# Fitting a nanobody to YgiN

A loop proline, accompanied by a strand isoleucine and several charged side chains, marks the site this nanobody faces on YgiN, a putative bacterial quinol monooxygenase. Structures and outcomes here are computed, and none has been tested experimentally.

Target: MIHVIATIRLQPGTRARFLEEFHGIVPDVHAEAGCIEYGPAVDLATDISAQPEVDENAVMVIEKWESLEHLKQHLQAPHMLTYRERVKDLVIETRVQILEPA

Starting nanobody: QVQLQESGGGLVQAGGSLRLSCAASGTIGRILYMGWYRQAPGKERELVAGIKRSGRISYADSVKGRFTISRDNAKNTVYLQMNSLKPEDTAVYYCAVVARPPGSSYRYNDYWGQGTQVTVSS

The two are predicted to dock like this:
Amino acid sequence: MIHVIATIRLQPGTRARFLEEFHGIVPDVHAEAGCIEYGPAVDLATDISAQPEVDENAVMVIEKWESLEHLKQHLQAPHMLTYRERVKDLVIETRVQILEPA
Amino acid sequence: QVQLQESGGGLVQAGGSLRLSCAASGTIGRILYMGWYRQAPGKERELVAGIKRSGRISYADSVKGRFTISRDNAKNTVYLQMNSLKPEDTAVYYCAVVARPPGSSYRYNDYWGQGTQVTVSS
């Protein structure tokens, strides 16, 4: 079982449009083999001092997969390929952390 | 301190042309994206054109074929050549820059210019 955190930095002012497209694929991802958790998250402003400043143009995708092989299959899924083409102009940068339970 | 300075706006007749420029100065770090947005009175700000560090360019459908974005990386400057201008192109045009500040691998800063007025008369 692995955790994945993807941080997606968007062109200013496009987050709502990006999330609309992203939500369109979530049911398809949940139906994939080995998908345990998959969904978008955005910063929640709090008074907790350790929290860094909110980035209103960022989305994090919080994921859990049964295996690295399932994650690799997910990255090549037709709905993921189609989605990437639809949002490519909105995305400035994507960073991915692939983590194992400690 | 980072500053964005737009220039090149003004009044022009329909069918005319304008060239906007936006120069970024100061300790801006690594520029990842430069773009042009516009806002007409009573409307929301909308993306017009953008260029990413990779060189990939995007345009709003309403300006494709009429507007051209370009950049000069040595001067940290982005340009918008606006041809075949229409009255509906009338707006305040804003430059936007997304950068990673110096010494940071994980933070992003958004910078906005003051805006330059473009008025297209019929």

Numbering runs sequentially along each chain, without an antibody numbering scheme. Each step mutates the current lead, initially the starting nanobody.

## Step 1: R56->F/S58->D/R100->K

In CDR2, R56 grazes target K88 and D89, and S58 rests against D89. In CDR3, R100 forms a salt bridge with target E93.

Under these mutations, the interface is predicted to become much weaker. No reliable pose emerges. The new aspartate may repel target D89, and lysine may not reproduce arginine's reach to E93.

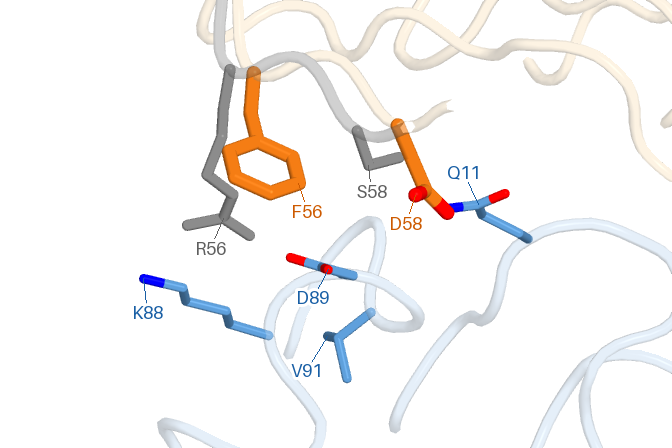
Binder S58->D and R56->F near target Q11, K88, D89 and V91, with old side chains gray, new ones orange and target residues blue. Dashes in these pictures mark polar contacts in a single prediction; the text counts only contacts that most of the models share.

## Step 2: R100->Y/Y106->R

Both positions lie in CDR3, where R100 pairs with target E93 and Y106 leans on target R95.

Once this variant is considered, binding is expected to decrease sharply relative to the current lead. Its placement is uncertain, but the charges look poorly matched: a positive group leaves an acidic partner, and another arrives beside an arginine.

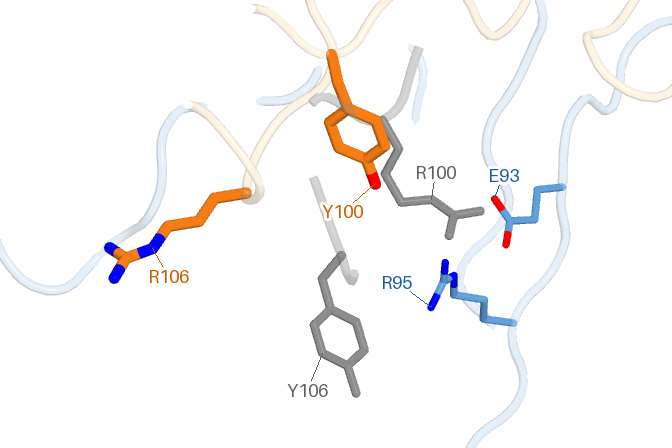
Binder R100->Y and Y106->R near target E93 and R95.

## Step 3: S58->I/D110->T

S58 touches target D89. D110, in CDR3, makes a salt bridge with target R9 and a hydrogen bond to target N57.

If the binder takes on these mutations, its engagement will likely be severely impaired. The model cannot settle on an arrangement. Threonine forfeits the charge pairing, while isoleucine may crowd a polar spot.

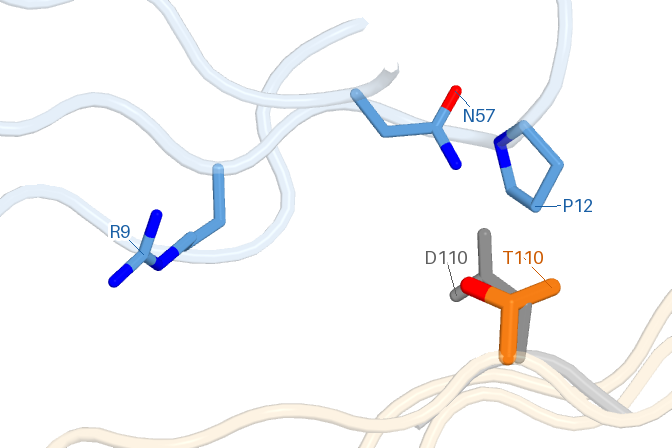
Binder D110->T near target R9, P12 and N57.

## Step 4: V98->L/R100->V

V98, in CDR3, sits against target P12 and I92, and R100 bridges to target E93.

Should the binder carry this pair, its predicted affinity falls steeply. No dependable complex forms. Valine cannot pair with a glutamate, which may account for the loss and leaves leucine's own effect unknown.

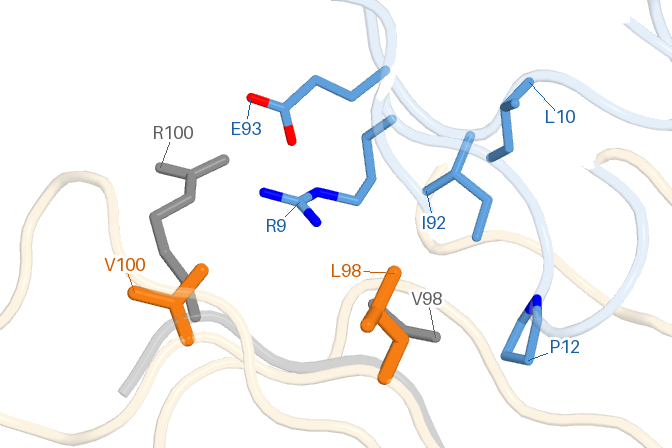
Binder V98->L and R100->V near target P12, I92 and E93.

## Step 5: R56->G/D110->E

R56 only brushes target K88 and D89, while D110 engages target R9 and N57.

Under these mutations, the modelled interface becomes far weaker, with no trustworthy pose. Glutamate keeps the charge but may overshoot its partners, and glycine may loosen CDR2. The original contacts do not clearly explain so large a drop.

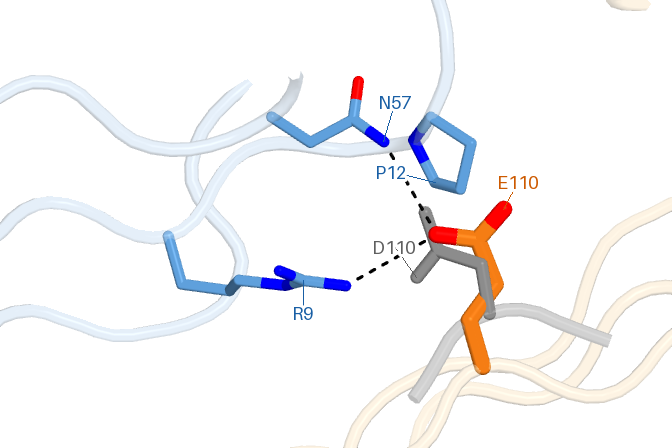
Binder D110->E near target R9, P12 and N57.

## Step 6: K52->N/S58->I/D110->T

This step adds a CDR2 mutation to the pair from step 3. K52 hydrogen-bonds to the backbone of target K88 and V91 and lies against I92.

For this variant, binding is expected to decrease greatly. Docking is again unresolved. Asparagine may be too short to reach the target backbone, but the other two mutations already fare badly without it.

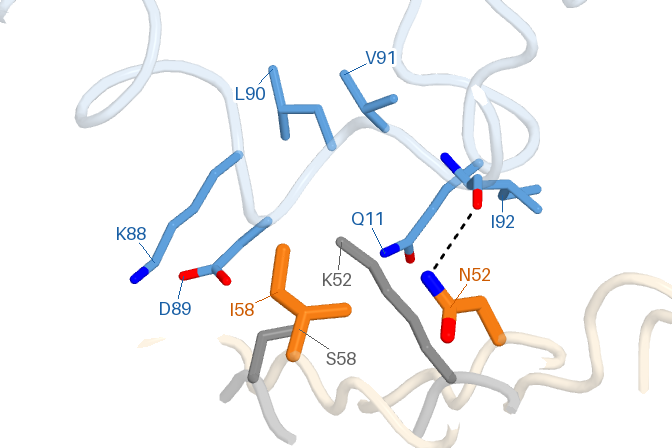
Binder K52->N and S58->I near target K88, D89, V91 and I92.

## Step 7: K52->F/R100->G

K52 donates hydrogen bonds to the target backbone at K88 and V91, and R100 pairs with target E93.

With these mutations, engagement will likely be badly impaired. The binder finds no convincing position. Neither new side chain can make polar contacts, so both anchors are presumably lost.

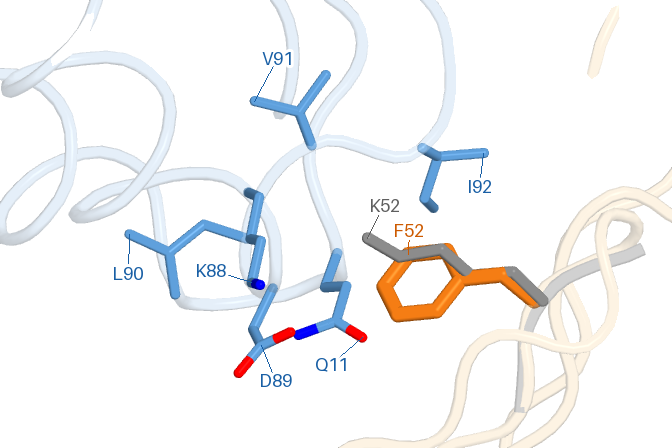
Binder K52->F, laid onto the earlier design's pose, near target K88, V91 and I92.

## Step 8: S58->H/Y108->H

S58 adjoins target D89. Y108, in CDR3, lies against target R9 and E93 and hydrogen-bonds to the latter.

Should the binder carry both histidines, its computed affinity falls a long way. The pose is unreliable. Histidine may be too bulky in place of serine and too short to stand in for tyrosine.

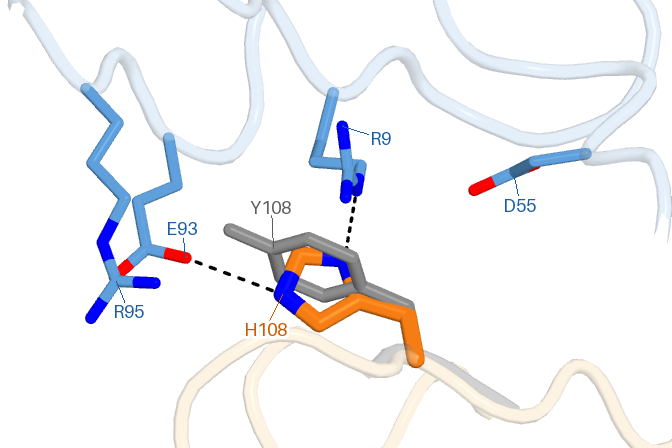
Binder Y108->H near target R9, D55, E93 and R95.

## Step 9: R56->Y/V98->G/Y108->Q

R56 skims target K88 and D89, V98 covers target P12 and I92, and Y108 spans target R9 and E93.

Under this combination, the interface is predicted to become much weaker. No clear binding mode remains, plausibly because removing the valine side chain and the ring at 108 strips away CDR3's packing surface.

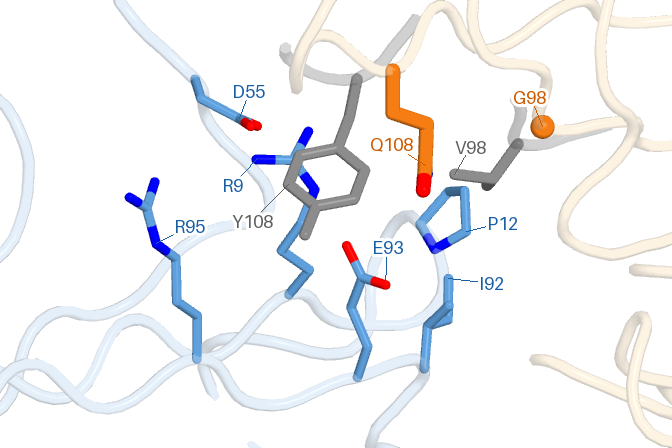
Binder Y108->Q and V98->G near target R9, P12, I92 and E93.

## Step 10: K52->Q/V98->Y

K52 reaches the backbone of target K88 and V91. Both it and V98 touch target I92, and V98 also meets target P12.

Once this variant is considered, binding is expected to increase, and it becomes the current lead. Q52 hydrogen-bonds to target Q11 and the backbone of D89 and V91, still touching I92. Y98 keeps valine's contacts, extends to target R9, D55 and N57, and hydrogen-bonds to D55.

Elsewhere, binder R56 gains a salt bridge with target D89, while S58 loses its packing there and D110 its bridge to target R9. Broader packing and new hydrogen bonds probably outweigh these losses, though neither mutation can be credited alone.

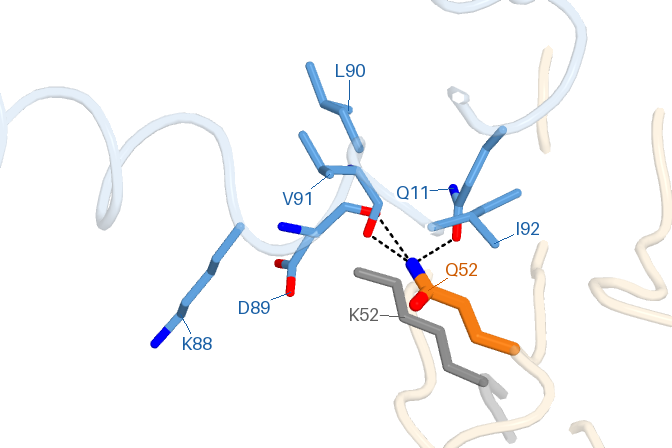
Binder K52->Q near target Q11, D89, V91 and I92.

## Step 11: Y33->W/Y98->N

Y33, in CDR1, rests on target Q11, P12 and I92. Y98 stretches from target P12 and I92 to D55.

If the binder takes on this pair, engagement will likely be heavily impaired. The complex is poorly defined. Tryptophan may overfill its space, while asparagine cannot cover the tyrosine's footprint.

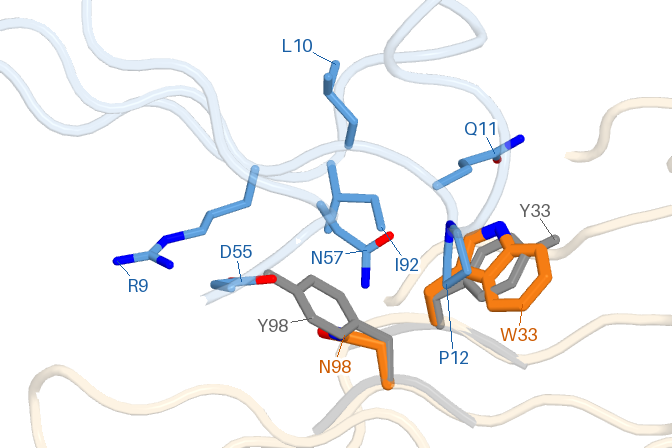
Binder Y98->N and Y33->W, laid onto the earlier design's pose, near target Q11, P12, D55 and I92.

## Step 12: L32->V/Y106->T

In the current lead, L32 of CDR1 scarcely reaches target I92 and E93, and Y106 only grazes target R9.

Should the binder carry these mutations, its predicted affinity rises, so both are kept. V32 settles against target I92, and T106 makes a backbone hydrogen bond to target R9. Smaller side chains may let the loops sit closer.

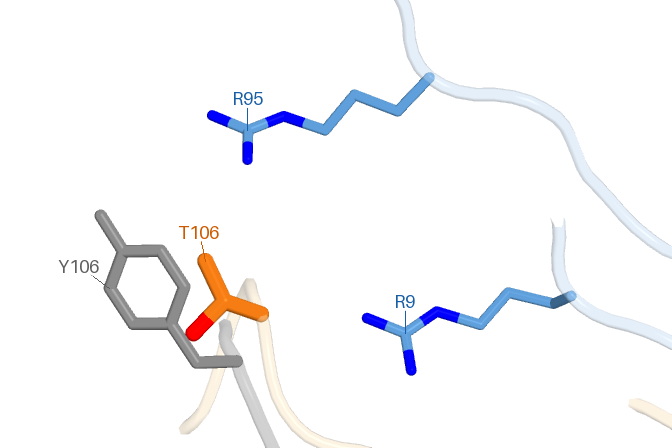
Binder Y106->T near target R9 and R95.

## Step 13: Y33->M/Y98->I/Y108->F

Y33 and Y98 share target P12 and I92. Y98 also hydrogen-bonds to target D55, and Y108 to target E93.

Under these mutations, the modelled interface becomes far weaker. No credible pose is found. Two rings and all three hydroxyls disappear, suggesting that hydrophobic character alone is insufficient here.

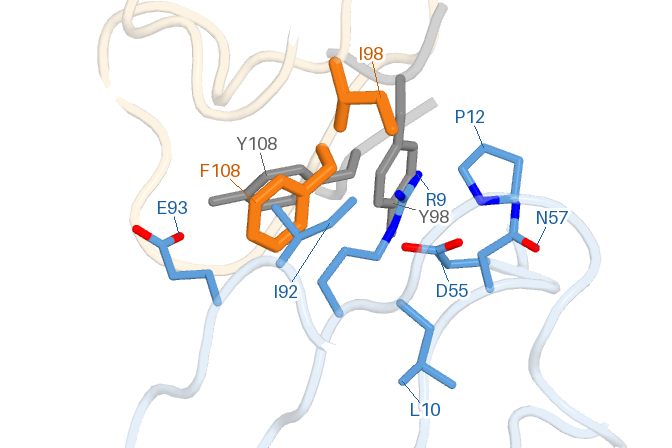
Binder Y98->I and Y108->F near target R9, P12, D55, I92 and E93.

## Step 14: R30->I/Y33->F/P101->R

In CDR1, R30 forms a salt bridge with target E93, and Y33 contacts target Q11, P12 and I92. P101, in CDR3, has no lasting partner.

For this variant, binding is expected to increase, making it the current lead. I30 makes no steady contact, while F33 preserves the ring's packing. R101 bridges to target E53, binder R100 regains target E93, and binder R107 meets target P52. The added CDR3 contacts plausibly drive the gain, although no mutation is isolated.

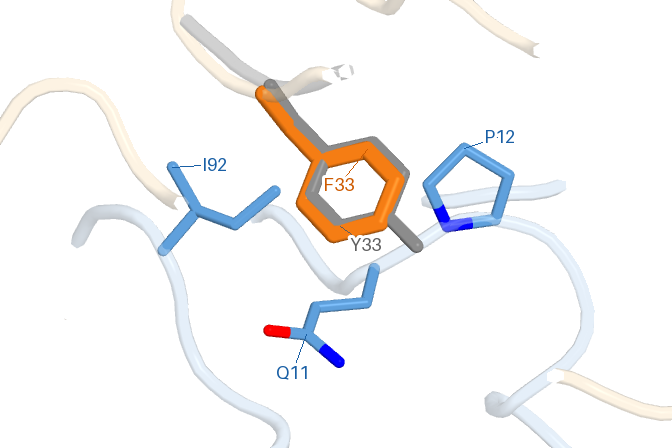
Binder Y33->F near target Q11, P12 and I92.

## Step 15: F33->G/R107->Y

F33 lies over target Q11, P12 and I92, and R107 of CDR3 touches target P52.

If the binder takes on this pair, engagement will likely be greatly impaired. Its orientation becomes uncertain. Glycine probably leaves a central gap, so the tyrosine cannot be judged separately.

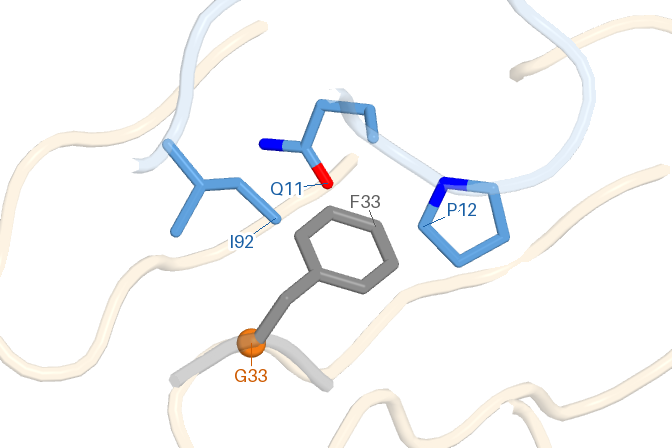
Binder F33->G near target Q11, P12 and I92.

## Step 16: Y98->S/R101->H/R107->T

Y98 covers target R9, P12, D55, N57 and I92. R101 pairs with target E53, and R107 rests on target P52.

Should the binder carry these mutations, its computed affinity falls sharply. S98 merely brushes target R9, P12 and I92, while H101 and T107 lack steady partners. Binder T106 trades its hydrogen bond to target R9 for packing on R95. Binder S105 hydrogen-bonds to target R95 and D110 recovers its bridge to R9, but these apparently cannot compensate.

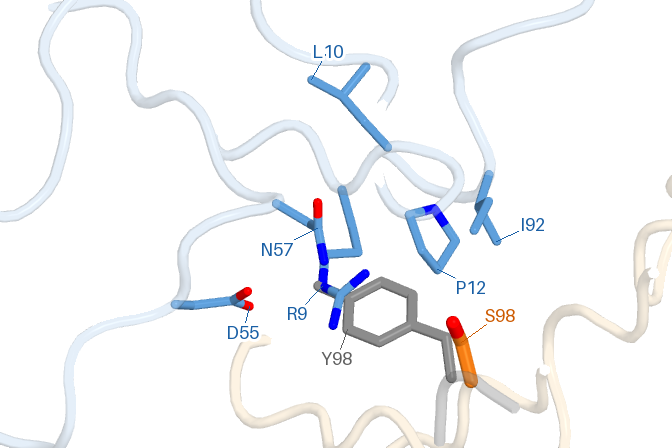
Binder Y98->S near target R9, P12, D55, N57 and I92.

## What the target wants

The best design comes from step 14 and carries R30->I/L32->V/Y33->F/K52->Q/V98->Y/P101->R/Y106->T. Its interface is confidently modelled, and its predicted binding far exceeds that of the start.

Final nanobody: QVQLQESGGGLVQAGGSLRLSCAASGTIGIIVFMGWYRQAPGKERELVAGIQRSGRISYADSVKGRFTISRDNAKNTVYLQMNSLKPEDTAVYYCAVYARRPGSSTRYNDYWGQGTQVTVSS

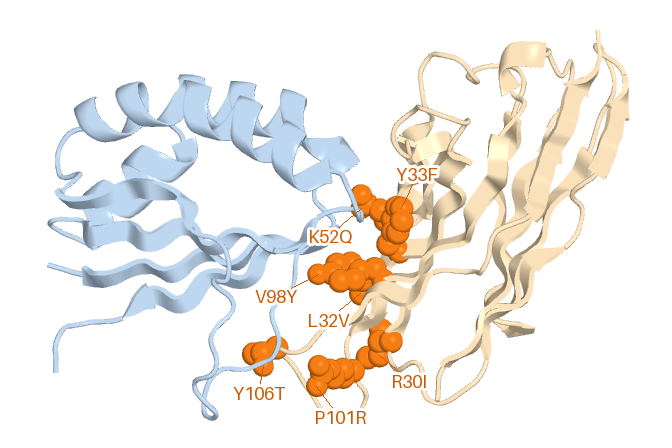
The whole final complex, with the target pale blue, the binder pale orange and side chains that differ from the start as orange spheres.

The predictions favor close packing around target P12 and I92. The binder supplies a phenylalanine or tyrosine ring at 33, a tyrosine at 98 that also reaches target D55, and a compact V32. Framework Y37 and W112 enclose the proline further.

Around this center, they favor polar side chains with enough reach: binder Q52 for target Q11 and the nearby backbone, Y108 for target E93, and arginines at 56, 100 and 101 for target D89, E93 and E53. Small residues suit 58 and 106, and R107 extends the contact to target P52.

Because mutations are always tested together, the cautions are inferences. The predictions argue against shrinking Y98, removing or enlarging the ring at 33, adding bulk or negative charge at 58, and replacing R100, Y108 or D110.